A histidine lies amid the binding site on the DUF86 domain-containing protein from Skermanella, offering a ring that can both pack and hydrogen-bond. Around it runs a mostly helical surface of aliphatic and small polar side chains, bordered by arginines and an aspartate.

Target sequence: MSPSDRLALGHIRDACGLIESFVGTLDATGFENDRRSISAVAYQMIIVGEATKRLSMVFRDQHGGINWRSIAGTLDVLVHDFQNLDVIILWRAATRHVPALGSAVAGMLEPVMPAAT

Starting minibinder, 93 residues: SIYNEINFMFLYLFLLTMLKKRGFNGIKVEPEDLGNDKYELIFSYKGKTYYVRVDAKKIKDYDAAHKKIREIVEGLSEDEAAKKLIEFFKKFQ

Predicted starting complex, target first:
């Protein structure tokens, strides 16, 4: 894994963590009525999409189990036009889709641990 | 697997986003997780409900899947898009 790939993965992990923090304990109705949280989450979604685009071809080939192009493309269309931002779709992405991505990326950044025996 | 889950979840999110962007508000799609990388997509359109079981392991090319969804949603009427989306996902049963 190149230094630039590690940096991009770190940005994805950190942005996913911030999305989880900004959602906090809000429910869907609370999120829909909280324009500050909506804006903060949408901005971090942009960061996730941009950082994903910076992953090298070598990295993507080595981690081809995830379709990185599809993630970046999906986030682009989701947050491309804030005037047409669908808050319900954003909520679904923030609560259902982003945590799974953040967990997978965190696993890629962790050192391999020897077996305990 | 977490990877199949991530890929399918983002494909579904892409579908929802494309439907909204095109203004296809009559097409509703909800996934039910059946376990083992299998999902039931529940389509609702014009008062009718369609159930499509999808094995995410059978989706081998997510770039092609995203491209096909875009072609269907951007290139067709809402009526034809509903039909073609159901047909597309049935290929992975």
């Amino acid at each position: 894994m190149s230094p630039s790939d590690r940096l991009a993965l770190g940005h994805i992990r950190d942005a996913c963590g911030l999305i989880e923090s900004f959602v906090g304990t809000l429910d869907a109705t609370g999120f829909e009525n909280d324009r500050r949280s909506i804006s903060a989450v949408a901005y971090q979604m942009i960061i996730v999409g941009e950082a994903t685009k910076r992953l090298s071809m070598v990295f993507r080939d080595q981690h081809g189990g995830i379709n990185w192009r599809s993630i970046a493309g999906t986030l682009d269309v989701l947050v491309h036009d804030f005037q047409n931002l669908d808050v319900i779709i954003l909520w679904r992405a923030a609560t259902r889709h982003v945590p799974a991505l953040g967990s997978a990326v965190a696993g890629m950044l962790e050192p391999v641990m020897p077996a305990a025996t | 697997s977490i990877y199949n889950e991530i890929n399918f979840m983002f494909l579904y999110l892409f579908l929802l986003t494309m439907l909204k962007k095109r203004g296809f508000n009559g097409i509703k799609v909800e996934p039910e997780d059946l376990g083992n990388d299998k999902y039931e997509l529940i389509f609702s359109y014009k008062g009718k409900t369609y159930y499509v079981r999808v094995d995410a392991k059978k989706i081998k090319d997510y770039d092609a899947a995203h491209k096909k969804i875009r072609e269907i949603v951007e290139g067709l009427s809402e009526d034809e898009a509903a039909k073609k989306l159901i047909e597309f996902f049935k290929k992975f049963q």

All structures and effects on binding described here came from structure prediction, not laboratory measurement.

Initially, the binder's first helix lay along this surface, with M9, F10 and L13 meeting target H97, while its second helix reached target N67, R69 and S70. Each variant was made from the best design so far, called the parent. Substitutions always refer to the binder.

## Variant 1: two tyrosines

Y3P/Y62I replaced one tyrosine resting on target G65, I66 and M108 and another against target N67. The pair improved predicted binding and was carried forward. P3 kept the contacts with G65 and I66, I62 still met N67, and target A100 traded binder I6 for M9. Neither ring seemed necessary, and proline is often comfortable in a helix's first turn, but the contacts did not clearly explain the gain.

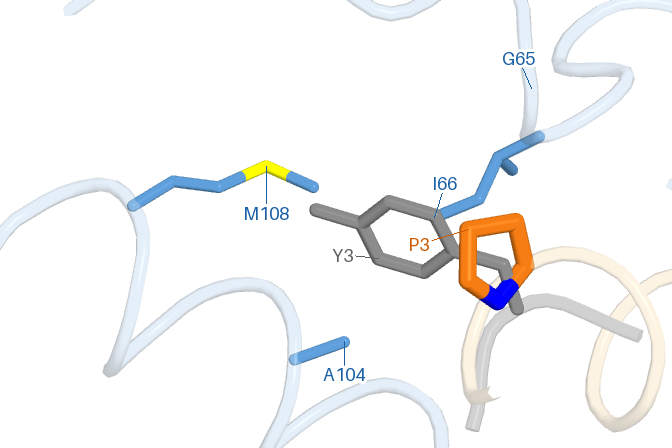
Y3P beside target G65, I66, A104 and M108, with the old side chain gray, the new one orange and target residues blue. Dashes in these pictures mark polar contacts in a single prediction; the discussion ignores those that don't recur across predictions.

## Variant 2: phenylalanine at 13

L13F/K21R changed a leucine seated on target T74, A93 and H97 and a lysine grazing target V77. The variant was expected to bind far less avidly than the parent. F13 also reached target L78 and I89, and R21 hydrogen-bonded to the V77 backbone, but binder M9 and L16 lost packing. Perhaps the larger ring altered how the helix sat.

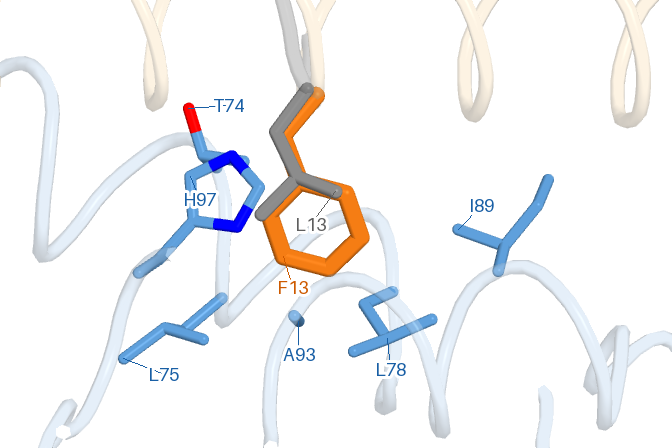
L13F among target T74, L75, L78, I89, A93 and H97.

## Variant 3: leucine and methionine

I2M/F10L/L13M altered F10, which lay against target I71, T74, L75 and H97, along with neighbouring L13 and an isoleucine brushing target A104. It was predicted to be severely detrimental, and the binder could not be placed reliably. Reshaping two central side chains may have spoiled the fit even though both stayed hydrophobic.

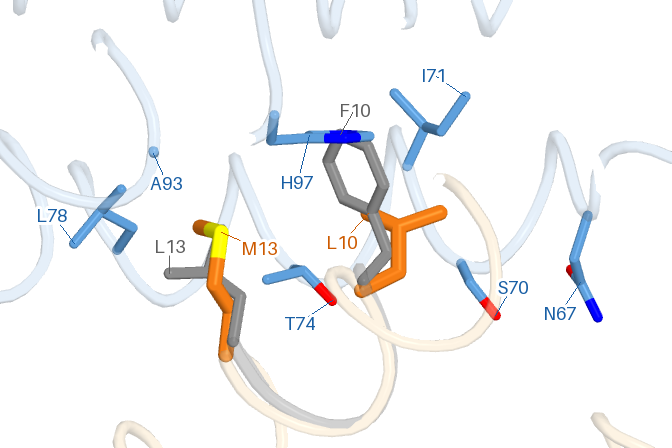
F10L and L13M near target I71, T74, A93 and H97.

## Variant 4: along the first helix

N7I/L13H/L16W replaced L13, an asparagine hydrogen-bonded to the target backbone at G65 and N67, and a leucine against target I89 and R92. In predicted binding, this was a long step backward, with no dependable pose. Isoleucine cannot make asparagine's side-chain hydrogen bonds, though polarity at 13 or bulk at 16 could equally have been responsible.

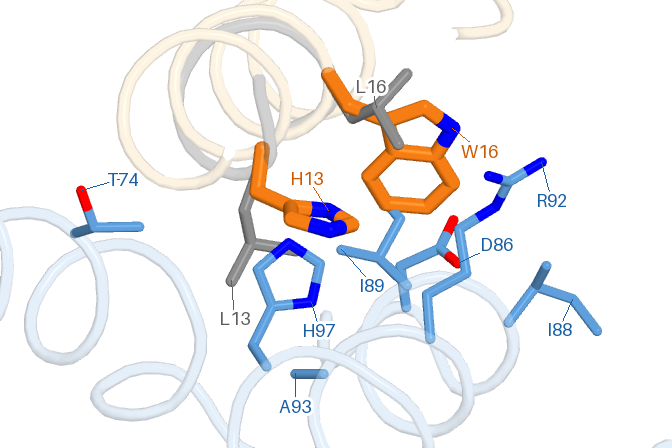
L13H and L16W laid onto the parent's pose, near target T74, I89, R92, A93 and H97.

## Variant 5: third strand and second helix

Y51R/R53L/D63E changed two strand residues without steady target contacts and an aspartate that hydrogen-bonded to target N67 and paired with target R69. The set improved modelled binding and became the parent. E63 kept both interactions and added packing against N67. Its extra methylene may have given a more comfortable reach, although the strand substitutions could have helped through the fold.

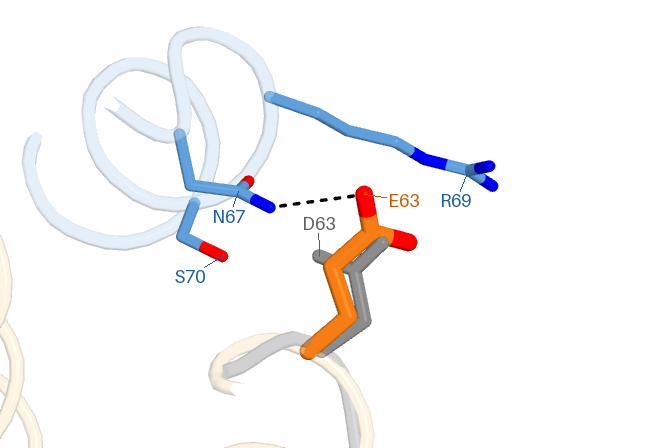
D63E beside target N67, R69 and S70.

## Variant 6: the periphery

I2T/N4D/P31E/I69V involved residues with no steady hold on the target, I2 merely brushing target A104. The variant was predicted to bind more avidly than the parent and replaced it. E31 formed a salt bridge with target R96, and binder L13 picked up target I89. An acid suits this arginine-rich edge, but its contribution was not separated from the other three.

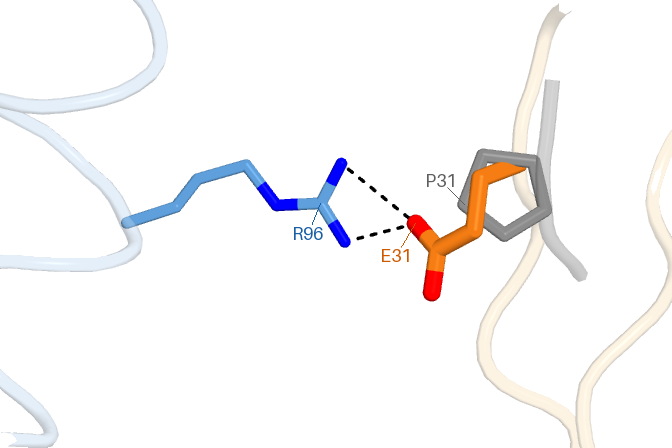
P31E beside target R96.

## Variant 7: around the middle of the helix

In Y12D/F14Y/T17L/D79E, Y12 had touched target R92, F14 target T74 and V77, and T17 target V77 and L78; D79 had no steady partner. The combination was predicted to be neutral and was not kept. D12 hydrogen-bonded to target H97, and L17 reached target I89 as binder L13 lost it, suggesting an even exchange of contacts.

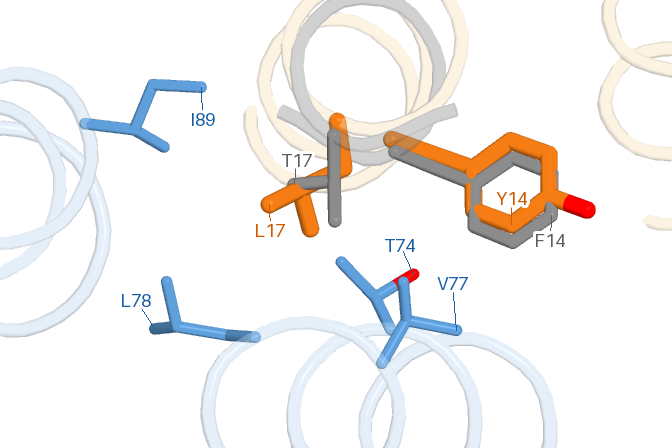
T17L and F14Y against target T74, V77, L78 and I89.

## Variant 8: charges and a proline

M9K/F10L/K20P/E63Q changed F10, a methionine lying across target R96, H97 and A100, and the salt-bridge partners of target D86 and R69. Computed binding fell far behind the parent's. Both bridges disappeared, K9 only grazed the target, and L10 missed target L75. A lysine near R96 and a proline within the helix were further plausible liabilities.

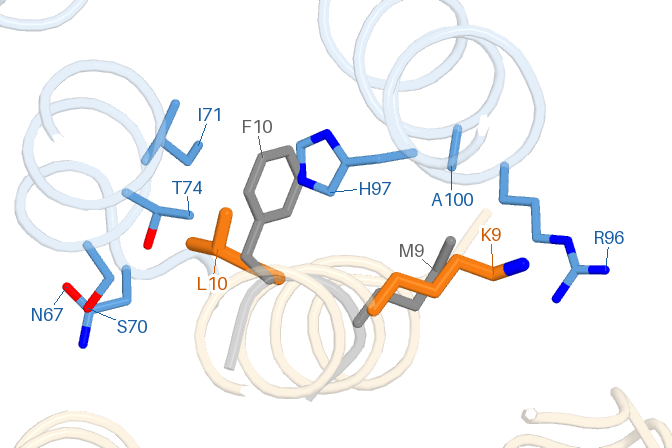
F10L and M9K near target I71, T74, R96, H97 and A100.

## Variant 9: polar side chains

I6E/F10H/F14E/L16R replaced a hydrophobic stripe running from I6, on target I66 and A100, to L16, on target I89 and R92. It greatly weakened predicted binding and left no trustworthy pose. Burying charged groups against largely nonpolar partners probably cost too much in lost hydration.

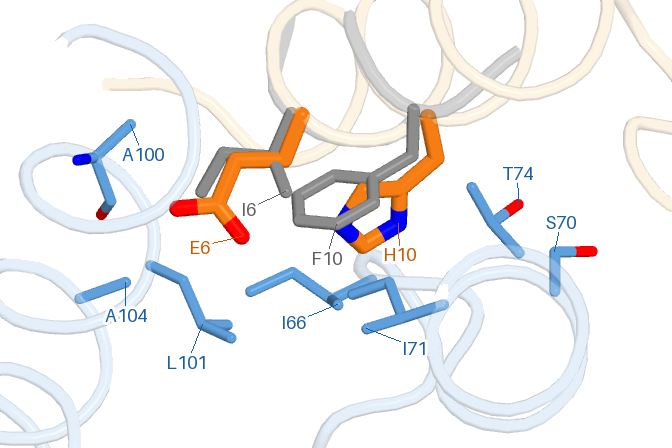
F10H and I6E laid onto the parent's pose, near target I66, I71, T74, A100 and L101.

## Variant 10: positions 7 and 16

N7A/L16R exchanged the amide bonded to the target backbone at G65 and N67 and the leucine on target I89 and R92. The variant was expected to bind much less avidly than the parent. A7 made no lasting contact, and R16 put a positive charge close to R92. Lost hydrogen bonds, repulsion or both could account for the result.

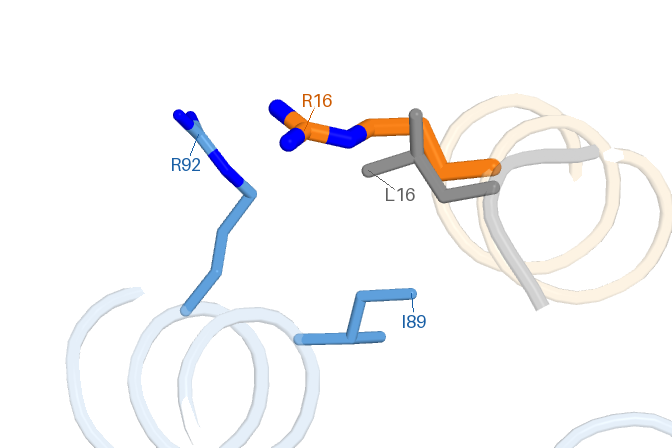
L16R beside target I89 and R92.

## Variant 11: redistributing aromatic rings

P3S/F10Y/Y12A/K20F altered the central phenylalanine, the proline on target G65 and I66, and the partners of target R92 and D86. It was predicted to be neutral, so the parent stayed. Y10 preserved the ring's packing and hydrogen-bonded to the backbone of target H97. A12 lost R92, while F20 spread over target N84, L85, D86 and I89, perhaps compensating for the missing lysine salt bridge.

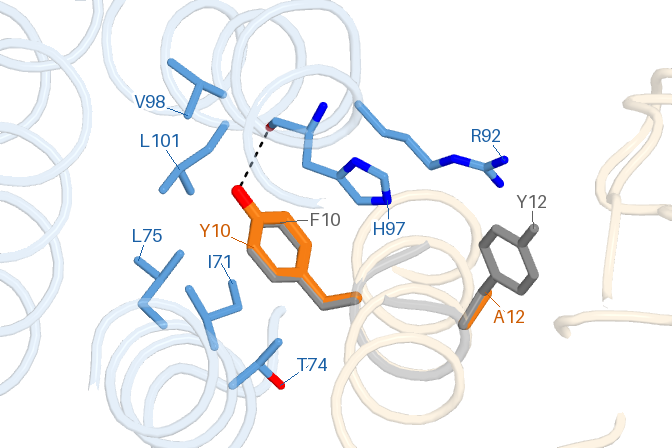
F10Y and Y12A near target I71, T74, L75, R92 and H97.

## Variant 12: two leucines and a tyrosine

F14Y/T17L/E31L changed two residues touching target V77 and the glutamate paired with target R96. For predicted binding, it was neither a gain nor a loss, and it was set aside. L17 added target I89, and L31 met R96 through packing and a backbone hydrogen bond. That salt bridge therefore seemed replaceable.

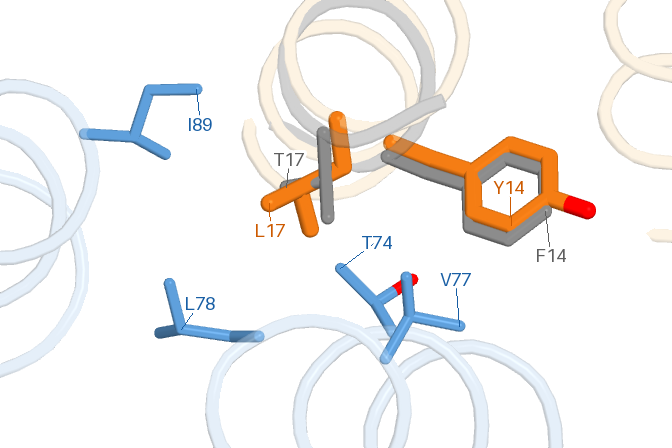
T17L and F14Y beside target T74, V77, L78 and I89.

## Variant 13: a hydroxyl at 14

F14Y/K67A modified the ring on target T74 and V77 and a lysine without a steady target partner. It had no appreciable effect on modelled binding and was not retained. Y14 kept both contacts, suggesting room for a hydroxyl but little use for one.

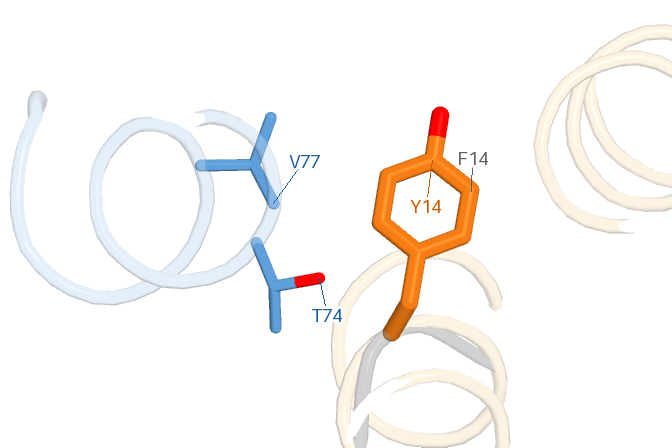
F14Y against target T74 and V77.

## Variant 14: positions 13 and 17

L13Y/T17K replaced the leucine among target T74, I89, A93 and H97 and the threonine on target V77 and L78. The variant was predicted to bind less avidly than the parent. K17 kept its neighbours, but Y13 left T74 and I89 and hydrogen-bonded to H97 and the backbone of target R92. Binder I6 and M9 lost contacts, so the new bonds apparently did not repay the disturbed packing.

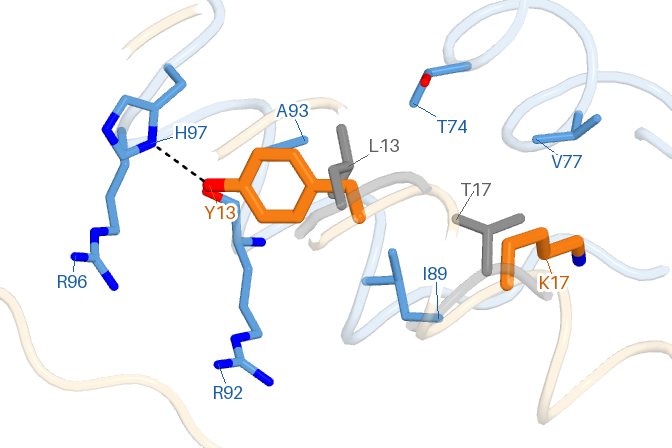
L13Y and T17K near target T74, V77, I89, R92, A93 and H97.

## Variant 15: both contacting helices

N7T/M9L/L16I/H66K changed the respective partners of target G65, H97, R92 and S70. It was predicted to be strongly detrimental. K66 hydrogen-bonded to target S70 and T74, but T7 only skimmed G65, L9 lost target A100, and I16 lost R92. Threonine and isoleucine branch close to the backbone, which may have compromised both reach and helix stability.

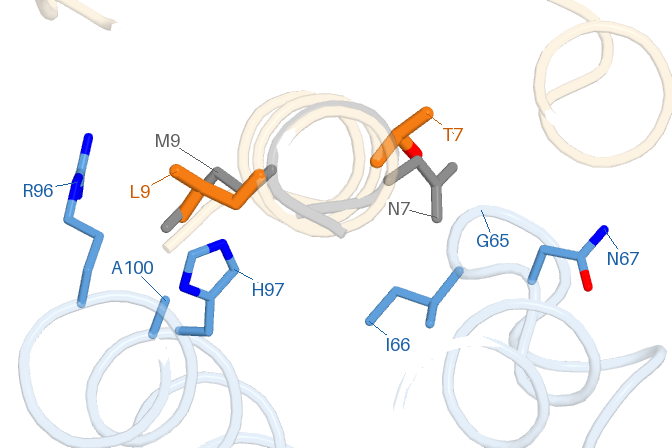
M9L and N7T near target G65, I66, N67, R96, H97 and A100.

## Variant 16: the length of the first helix

P3W/F14E/K20H replaced the proline on target G65 and I66, the ring on target T74 and V77, and the lysine paired with target D86. In computed binding, it was a large step backward. W3 reached target M108 and H20 found target N84 and I89, but the D86 salt bridge went and E14 lost V77. A carboxylate on that hydrophobic patch was one likely cost.

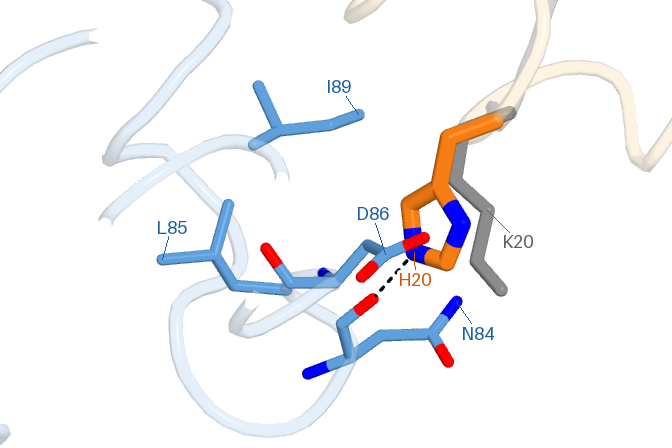
K20H beside target N84, L85, D86 and I89.

## Variant 17: the centre and two glutamates

F10T/T17Y/E31K/E63L changed the central ring, the threonine on target V77 and L78, and the acids paired with target R96 and R69. It sharply weakened predicted binding. The binder shifted, leaving T10 faintly touching target Q44 and the other three without stable partners. Losing central packing and charge pairing together probably unseated it.

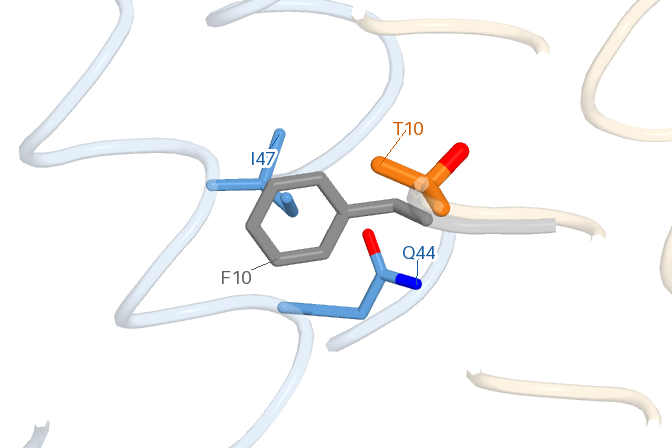
F10T near target Q44 and I47, with the old binder laid onto the new pose.

## Variant 18: glutamine at 13

P3L/L13Q/E30S altered the proline on target G65 and I66, the leucine by target A93 and H97, and the acid paired with target R92. The variant was expected to bind far less avidly than the parent. No reliable pose emerged, so a polar amide in leucine's seat and the missing salt bridge were only suspected causes.

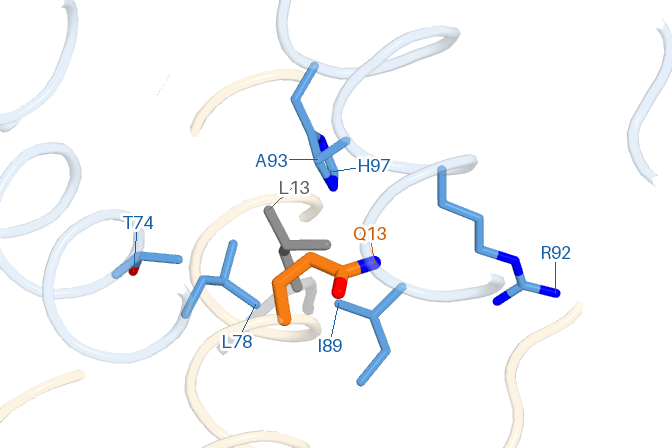
L13Q among target T74, L78, I89, R92, A93 and H97.

## Variant 19: helix, loop and strand

T17L/F24H/E31L changed the threonine on target V77 and L78, a loop residue with no steady contact, and the partner of target R96. It was predicted to be neutral and was not adopted. L17 again reached target I89 and L31 made a backbone hydrogen bond with R96, while binder F14 and L16 lost some packing, possibly cancelling any benefit.

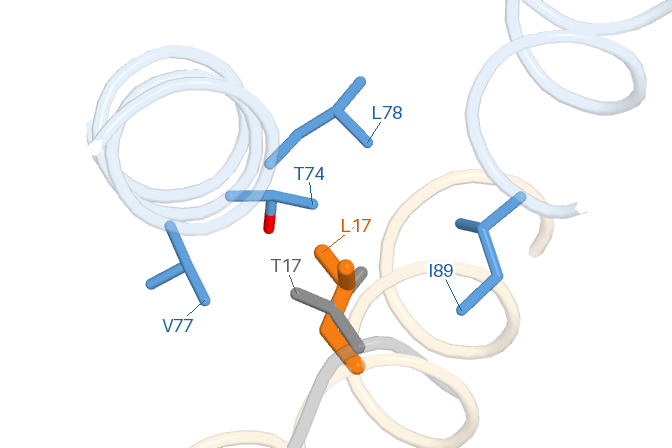
T17L against target T74, V77, L78 and I89.

## The resulting design

Variant 6 was the best overall, with a confidently modelled interface and much better predicted binding than the start. It carried Y3P/Y62I, Y51R/R53L/D63E and I2T/N4D/P31E/I69V.

Final sequence: STPDEINFMFLYLFLLTMLKKRGFNGIKVEEEDLGNDKYELIFSYKGKTYRVLVDAKKIKDIEAAHKKVREIVEGLSEDEAAKKLIEFFKKFQ

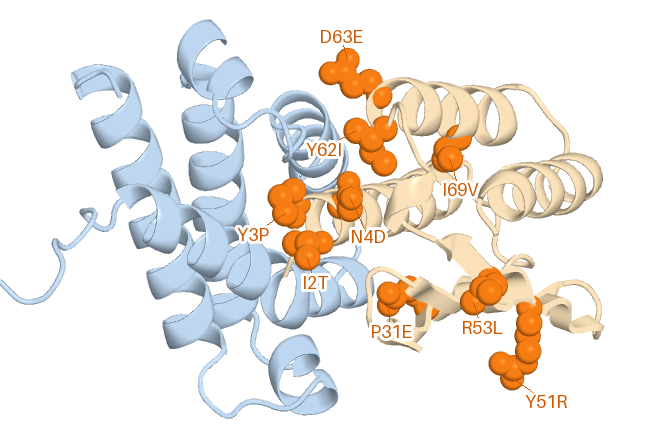
The final complex, with the target pale blue, the binder pale orange and side chains that differ from the start as orange spheres.

## What the target wants

The predictions favored a closely fitting hydrophobic helix across target I71, T74, A93 and H97. Binder position 10 suited phenylalanine or tyrosine, and position 13 suited leucine: every variant replacing it fared worse. Position 14 accepted phenylalanine or tyrosine, and 17 threonine or leucine. The better designs also retained hydrophobic I6, M9 and L16, and N7 with its hydrogen bonds to the target backbone. Substitutions always came in groups, so these preferences are inferences; N7, for instance, never changed without L16.

At the rim, the predictions favored a design with acids at binder 30, 31 and 63 facing target R92, R96 and R69, although binder E31, Y12 and K20 could each be replaced in some combinations. They argued against charges on the central hydrophobic face, positive residues beside the target's arginines, smaller side chains at 10, and extra contacts bought at the expense of existing packing.